# Substitutions in a nanobody against an Alcaligenaceae copper-binding protein

Target, a copper-binding protein from Alcaligenaceae: MKHSGVKKWAARGAALILATAAAVAAAAPSKPVEGEVRRIDVAAGTITLKHGPIPELELPAITLVYQVRDAGLVADVKPGDKVRFSADRIDGQYTLISITR

Starting nanobody (both chains numbered sequentially): QVQLQESGGGLVQPGGSLRLSCAASGRTISGLILSWFRQAPGKEREFVAVAESSDVDPFYADSVQGRFTVSRDDAKNTVYLQMNSLKPEDTAVYYCAIFDISSGGHLKDYWGQGTQVTVSS

Predicted structure:
């Protein structure tokens, strides 16, 4: 199929979004997931989170580095904290969207 | 180029067993995170199992815990999924996935084409 290069999981998300017709968007954060903060690197602008599977991102249970584009998000968290967070894949990078203790 | 090829799927009766294999080429699997996902008709692809490293026990989706076992044979560059006590709800295309956390912490993922498992009377 030449033009139907739309990825299947992207098509799944698109189908759900199309059903709502609202521009509530593919860019909306996924559902919050539980995780544990393993490391915060302020100079690199990253946070390392250990977490279970995240279906919306097709991620297994994994310890993964997330980009932090708003440093204020992580101002009150420390390694070892149990958190709830949401994330998205923005420009090919796994990116923290929200985080709370 | 990294390529993943799943095999071992087929038709099996409820309560039966199957063993899936995923052969990797173009890269060794040593040190990589190895996982199985599946996609049933009309559903989103879902996580099944992951083998992260020798220091971390494998992790399983609740729906398969106790029935499925993920394993790896780094010498054969192959990951396996032993599926026991199969149910009709396990009917899906099963995908092997490899996750590589490169320098700088970026994740690179590789996916196979999938193998069909059908559990039916």
């Amino acid at each position: 199929m030449k033009h139907s290069g739309v990825k299947k999981w992207a098509a799944r998300g698109a189908a759900l979004i199309l059903a709502t017709a609202a521009a509530v968007a593919a860019a909306a954060p996924s559902k919050p997931v539980e995780g544990e903060v393993r490391r915060i690197d302020v100079a690199a602008g990253t946070i390392t989170l250990k977490h279970g599977p995240i279906p919306e991102l097709e991620l297994p249970a994994i310890t993964l580095v997330y980009q932090v584009r708003d440093a204020g998000l992580v101002a009150d968290v420390k390694p070892g904290d149990k958190v709830r967070f949401s994330a998205d894949r923005i420009d090919g990078q796994y990116t923290l969207i929200s985080i709370t203790r | 180029q990294v390529q993943l090829q799943e095999s071992g799927g087929g038709l099996v009766q409820p309560g039966g067993s199957l063993r899936l294999s995923c052969a990797a080429s173009g890269r060794t699997i040593s040190g990589l995170i190895l996982s199985w996902f599946r996609q049933a008709p009309g559903k989103e692809r879902e996580f099944v199992a992951v083998a992260e490293s020798s220091d971390v026990d494998p992790f399983y989706a609740d729906s398969v815990q106790g029935r499925f076992t993920v394993s790896r044979d780094d010498a054969k560059n192959t990951v396996y999924l032993q599926m026991n006590s199969l149910k009709p709800e396990d009917t899906a295309v099963y995908y092997c996935a490899i996750f590589d956390i490169s320098s700088g912490g970026h994740l690179k993922d590789y996916w196979g084409q999938g193998t069909q498992v059908t559990v039916s009377s």

All structures and effects on binding here are computational predictions, not measurements.

## Trial 1: I33V

Binder Ile33, in CDR1, rests against target Ile62. Shortening it to valine is predicted to be helpful, and the substitution is kept. Val33 still meets Ile62, so the contacts do not explain the gain.

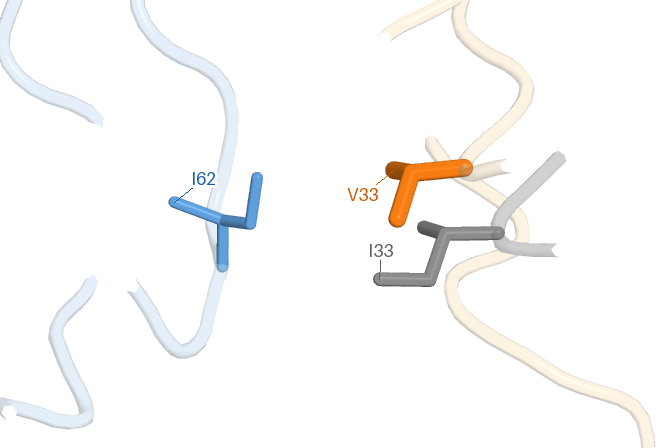
I33V beside target Ile62, with the old side chain gray, the new one orange and target residues blue. The close-ups each come from a single predicted structure, whose polar contacts are dashed; only those that persist from model to model count as bonds in the text.

## Trial 2: F99R

In CDR3, binder Phe99 lies against target Pro60. Arginine here is predicted to be very harmful, leaving no reliable binding mode. A flexible, charged side chain is probably a poor partner for the nonpolar proline ring.

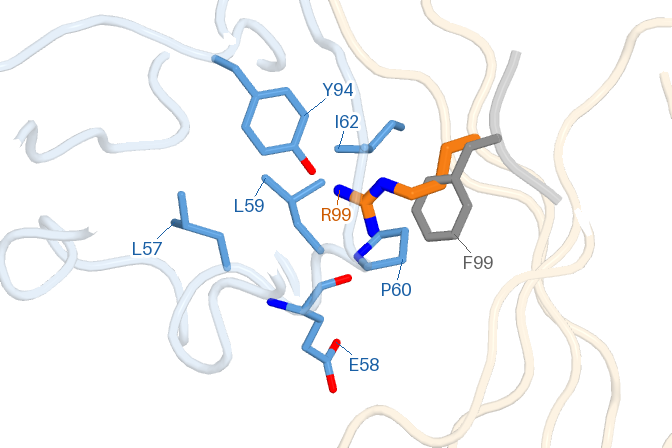
F99R overlaid on the earlier pose, near target Leu59, Pro60 and Ile62.

## Trial 3: E52L

Binder Glu52, in CDR2, hydrogen-bonds to the backbone of target Thr63. The change to leucine is predicted to be very harmful, and the complex becomes uncertain. A leucine side chain cannot make that bond, which may explain the loss.

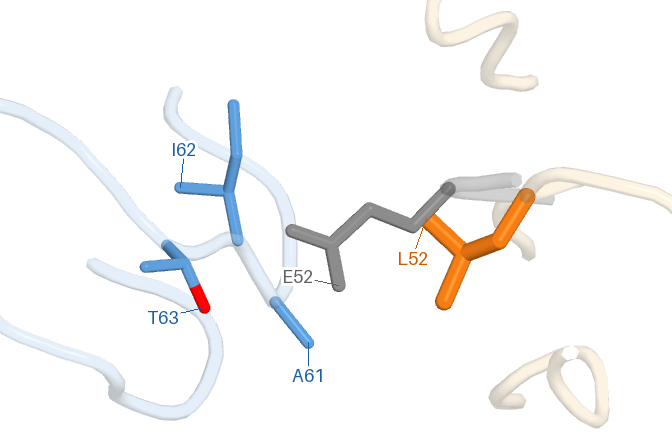
E52L overlaid on the earlier pose, near target Ala61, Ile62 and Thr63.

## Trial 4: V33I/D109Y

Binder Val33 touches target Ile62, while Asp109 in CDR3 forms a salt bridge with target Arg89. Together the substitutions are predicted to be very harmful, with no dependable pose. This variant differs from the starting design only by D109Y, which points to the loss of the charge pair or the added bulk of tyrosine.

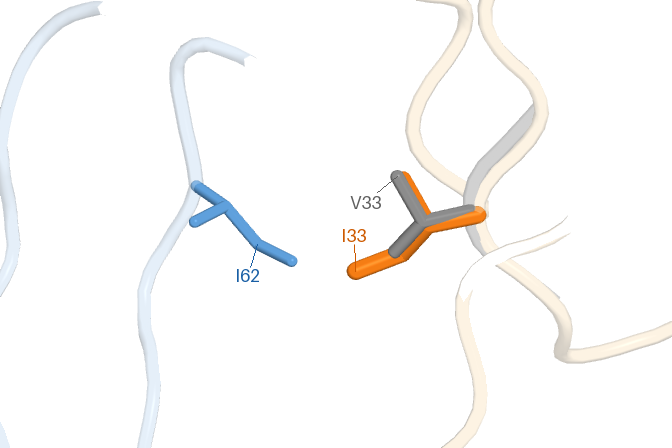
V33I overlaid on the earlier pose, beside target Ile62.

## Trial 5: S35D/F99Y/I101G/G105Y

Binder Ser35 grazes target Pro60, Phe99 presses on it, and Ile101 meets target Ile62. Binder Gly105 brushes target Val65, Gln67, Gln93 and Tyr94. The set is predicted to be very harmful, and the binder cannot be placed with confidence. Extra polarity around Pro60 could be responsible, but no substitution is isolated.

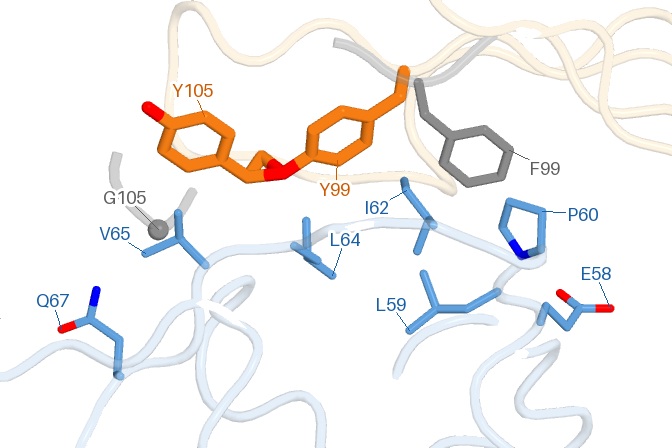
G105Y and F99Y overlaid on the earlier pose, near target Pro60, Ile62, Val65 and Gln67.

## Trial 6: V56N

Binder Val56, in CDR2, has no consistent contact with the target. Asparagine is predicted to be helpful and joins Val33 in the best design so far. It lightly touches target Lys50 and Thr63, polar neighbors that may suit an amide better than a hydrocarbon.

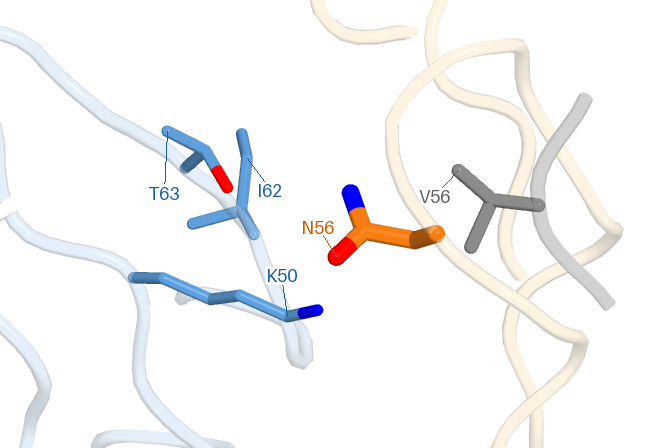
V56N with target Lys50, Ile62 and Thr63.

## Trial 7: H106S

In CDR3, binder His106 leans on target Gln93 and hydrogen-bonds to it. Serine is predicted to be harmless but brings no gain, so histidine stays. Ser106 only skims target Gly92, suggesting that the Gln93 contact is dispensable.

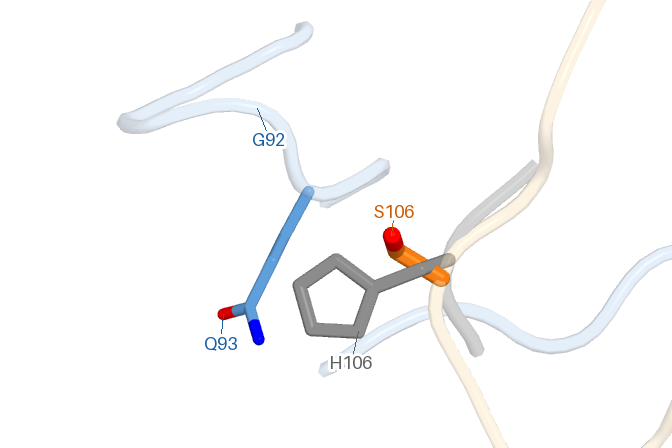
H106S with target Gly92 and Gln93.

## Trial 8: F59Y

Binder Phe59, in CDR2, covers target Pro53 and Ala61. Adding a hydroxyl is predicted to be harmless, with no advantage, and is not adopted. Tyrosine keeps both contacts, presumably through the ring the two residues share.

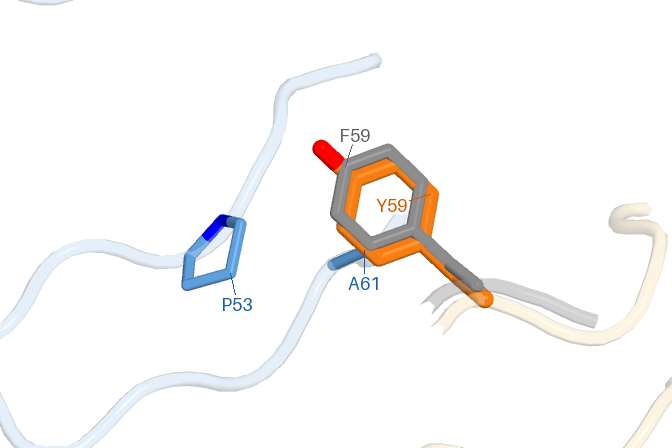
F59Y with target Pro53 and Ala61.

## Trial 9: F59I/F99Q/I101V/G105D

Binder Phe59 lies on target Pro53 and Ala61, Phe99 on Pro60, and Ile101 on Ile62. Binder Gly105 skims target Val65, Gln67 and Tyr94. Changing all four is predicted to be very harmful, and no credible pose remains. Removing two aromatic rings from the target's prolines is a plausible cause, though the effects cannot be separated.

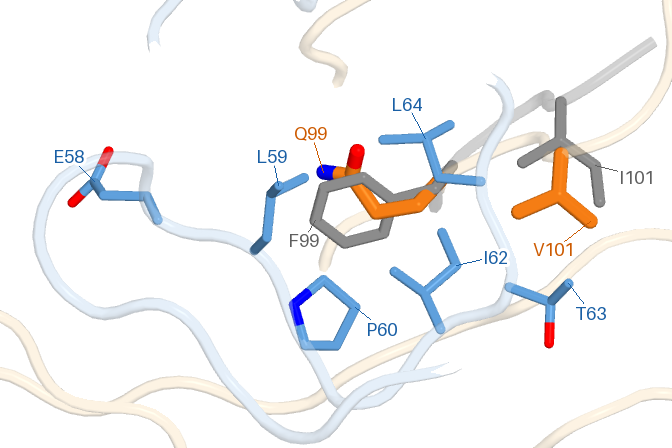
F99Q and I101V overlaid on the earlier pose, near target Pro60, Ile62 and Leu64.

## Trial 10: D55F/F99L/I101R/G104I

Binder Asp55 and Gly104 lightly touch target Lys50 and Gln67, respectively, while Phe99 and Ile101 sit against target Pro60 and Ile62. This combination is predicted to be very harmful, leaving the binder's position unresolved. It loses the ring at 99 and brings charge to a nonpolar contact at 101, either of which could contribute.

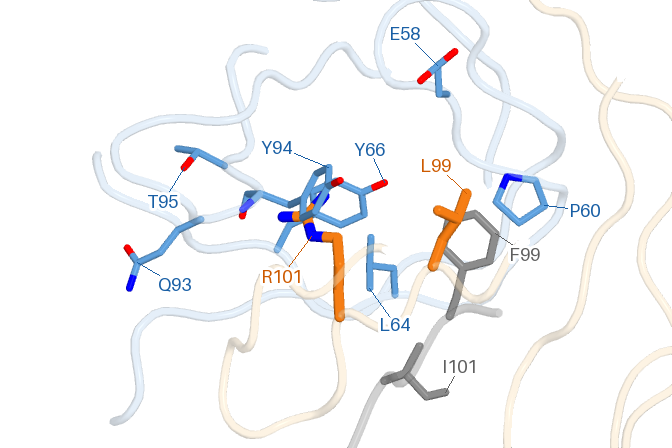
I101R and F99L overlaid on the earlier pose, near target Pro60, Leu64 and Tyr94.

## Trial 11: S103P/L107G

In CDR3, binder Ser103 makes no lasting target contact, and Leu107 nestles against target Leu64 and Tyr94. The pair is predicted to be helpful and is carried forward. Pro103 stays clear of the target, Gly107 only grazes leucine's former partners, and binder His106 loses its hold on target Gln93. These losses do not explain the gain. Proline restricts the backbone and glycine frees it, so together they may favor a better loop shape.

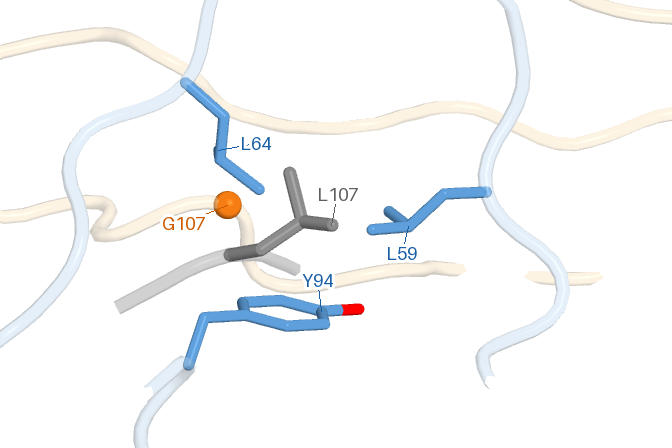
L107G with target Leu59, Leu64 and Tyr94.

## Trial 12: F59Y

With CDR3 altered, binder Phe59 still rests on target Pro53 and Ala61. Tyrosine is again predicted to be harmless, without benefit, and phenylalanine remains. The same contacts persist, so the hydroxyl seems to add little.

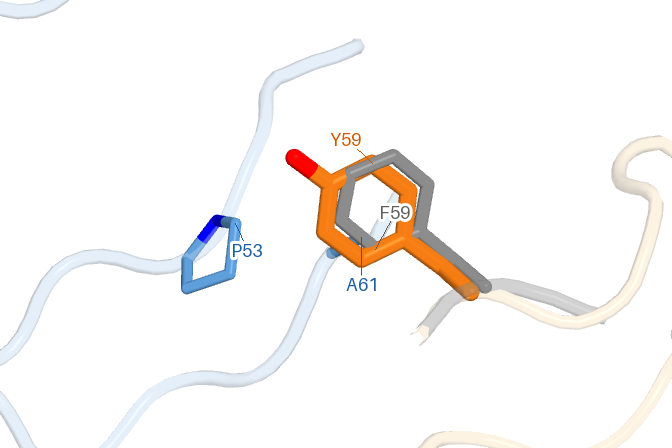
F59Y beside target Pro53 and Ala61.

## Trial 13: V33L/D55N/N56Y/G107S

Binder Val33 contacts target Ile62. More faintly, binder Asp55 touches target Lys50, Asn56 touches Lys50 and Thr63, and Gly107 touches Leu64 and Tyr94. The four substitutions are predicted to be very harmful, and the binder adopts a different pose. Tyr56 now lies on target Pro60 and Ile62, Ser107 hydrogen-bonds to the backbone of target Gly92, Leu33 just reaches target Leu59, and Asn55 has no stable partner. The new contacts apparently fail to make up for the earlier arrangement.

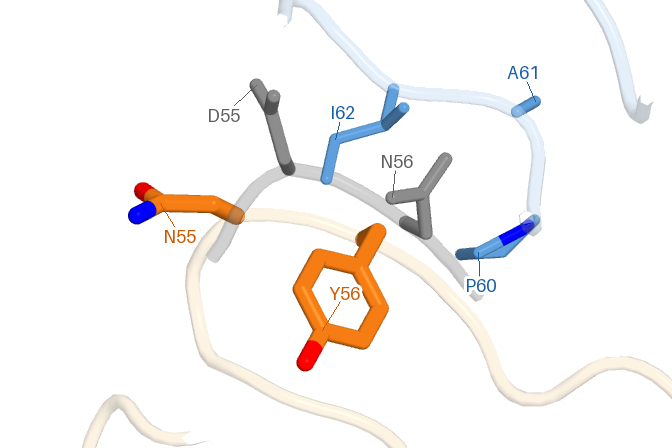
N56Y and D55N near target Pro60, Ala61 and Ile62, with the old binder overlaid on the new pose.

## Trial 14: T28S/I101P/S102T/H106S

Binder Thr28 in CDR1 and Ser102 in CDR3 lack steady target contacts. Binder Ile101 meets target Ile62, and His106 grazes target Tyr94. The set is predicted to be helpful, and all four enter the best design so far.

Ser106 now rests on target Val65 and hydrogen-bonds to its backbone. Pro101 skims target Thr63, Leu64 and Val65, Thr102 brushes Val65, and Ser28 remains out of contact. Elsewhere, binder Pro103 settles on Val65, the Gly107 backbone bonds to target Arg89, and Asp109 bonds to target Tyr94. Since H106S alone gave no gain earlier, the benefit probably depends on how the whole loop is shaped.

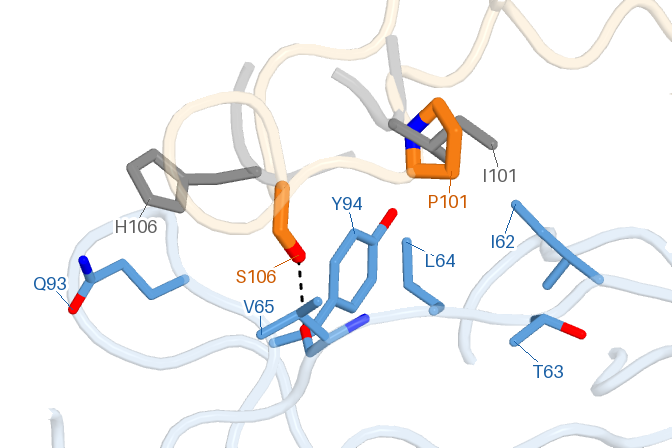
I101P and H106S with target Ile62, Thr63, Leu64, Val65, Gln93 and Tyr94.

## Trial 15: P101T/S106T

Binder Pro101 skims target Thr63 through Val65, and Ser106 bonds to the Val65 backbone. Two threonines are predicted to be very harmful and are rejected. Thr101 still brushes Leu64 and Val65, but Thr106 loses steady contact. Binder Pro103 leaves Val65, the bond from Gly107 to target Arg89 breaks, and binder Arg45 stops packing against target Glu58. Losing proline's constraint or adding a methyl at 106 may unsettle the loop.

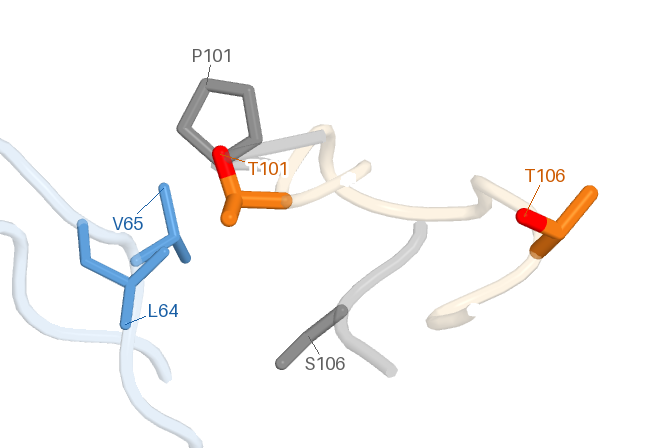
S106T and P101T near target Leu64 and Val65, with the old binder overlaid on the new pose.

## Trial 16: F99M

Binder Phe99 now spans target Leu59, Pro60 and Ile62. Methionine is predicted to be very harmful, yielding no trustworthy complex. Because it is also nonpolar, the result suggests that this site needs the flat, rigid shape of the ring as well as hydrophobicity.

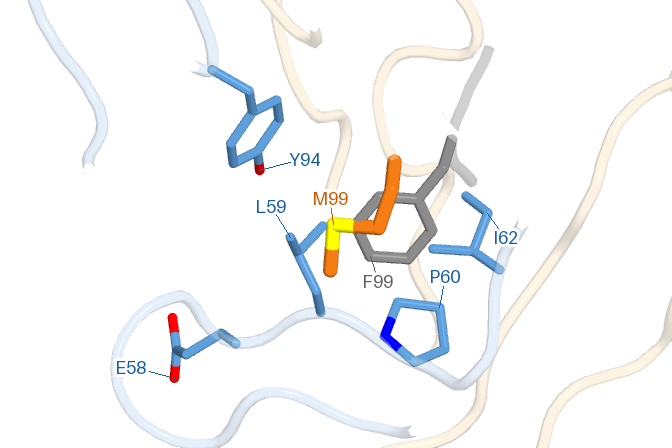
F99M overlaid on the earlier pose, near target Leu59, Pro60 and Ile62.

## Trial 17: V50T/N56R/F99S/P101A

Binder Val50 and Phe99 both press on target Pro60, with Phe99 also reaching Leu59 and Ile62. Binder Asn56 grazes target Lys50, Ile62 and Thr63, and Pro101 grazes Thr63 through Val65. The group is predicted to be very harmful, and no convincing pose emerges. Reduced nonpolar cover over Pro60 would fit the earlier results at 99, though the other substitutions may share the blame.

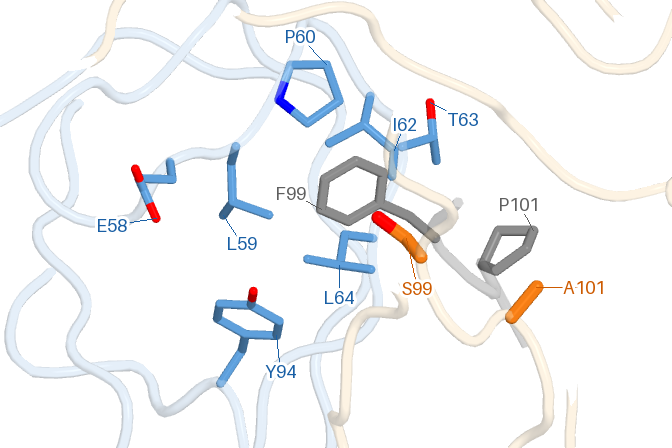
F99S and P101A overlaid on the earlier pose, near target Leu59, Pro60, Ile62 and Leu64.

## Trial 18: G107F

The backbone of binder Gly107 hydrogen-bonds to target Arg89. Phenylalanine is predicted to be harmful, so glycine stays. Phe107 merely brushes target Gly92, the Arg89 bond disappears, and binder Ser106 lets go of target Val65. Leucine fitted here in the earlier loop, but the reshaped one may depend on glycine's small size or backbone freedom.

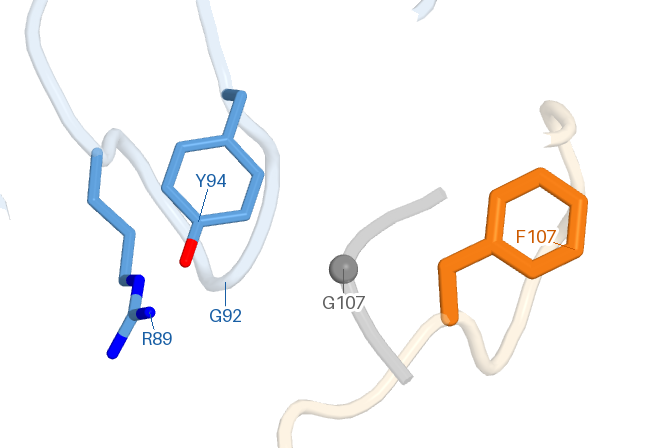
G107F with target Arg89, Gly92 and Tyr94.

## What this target wants from a binder

The best design overall comes from trial 14 and carries T28S/I33V/V56N/I101P/S102T/S103P/H106S/L107G. It has a confidently modelled interface and is predicted to bind far better than the start.

Final sequence: QVQLQESGGGLVQPGGSLRLSCAASGRSISGLVLSWFRQAPGKEREFVAVAESSDNDPFYADSVQGRFTVSRDDAKNTVYLQMNSLKPEDTAVYYCAIFDPTPGGSGKDYWGQGTQVTVSS

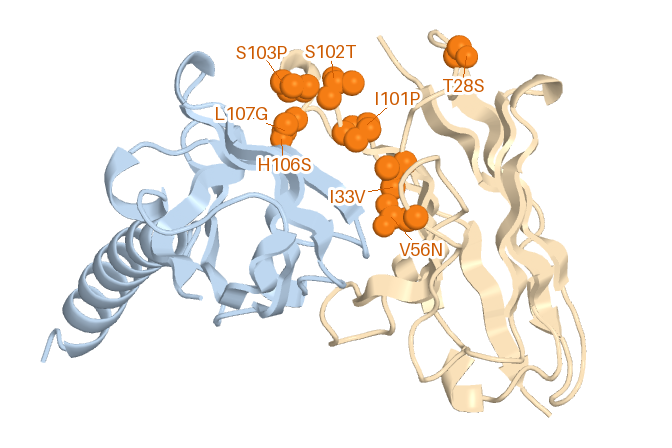
The final complex, with the target pale blue, the binder pale orange and side chains that differ from the start as orange spheres.

The predictions favor a largely nonpolar cradle around target Leu59, Pro60 and Ile62, built from binder Val33, Ser35, Phe37, Phe47, Val50 and Phe99. Position 99 appears to need phenylalanine: arginine and methionine each abolish the modelled pose, as does every combination that replaces it. At 59, either phenylalanine or tyrosine serves against target Pro53 and Ala61.

Around this core, the predictions favor polar partners. Binder Arg45 pairs with target Glu58, and Asp109 engages target Arg89 and Tyr94. Glutamate is preferred to leucine at 52, and asparagine to valine at 56, both near target Thr63.

In CDR3, they favor prolines at 101 and 103 combined with Ser106 and Gly107, a loop that hydrogen-bonds to the target's Val65 backbone and to Arg89. They argue against replacing Phe99, putting large nonpolar or aromatic side chains at 52 or 109, and adding bulk at 107 in this loop.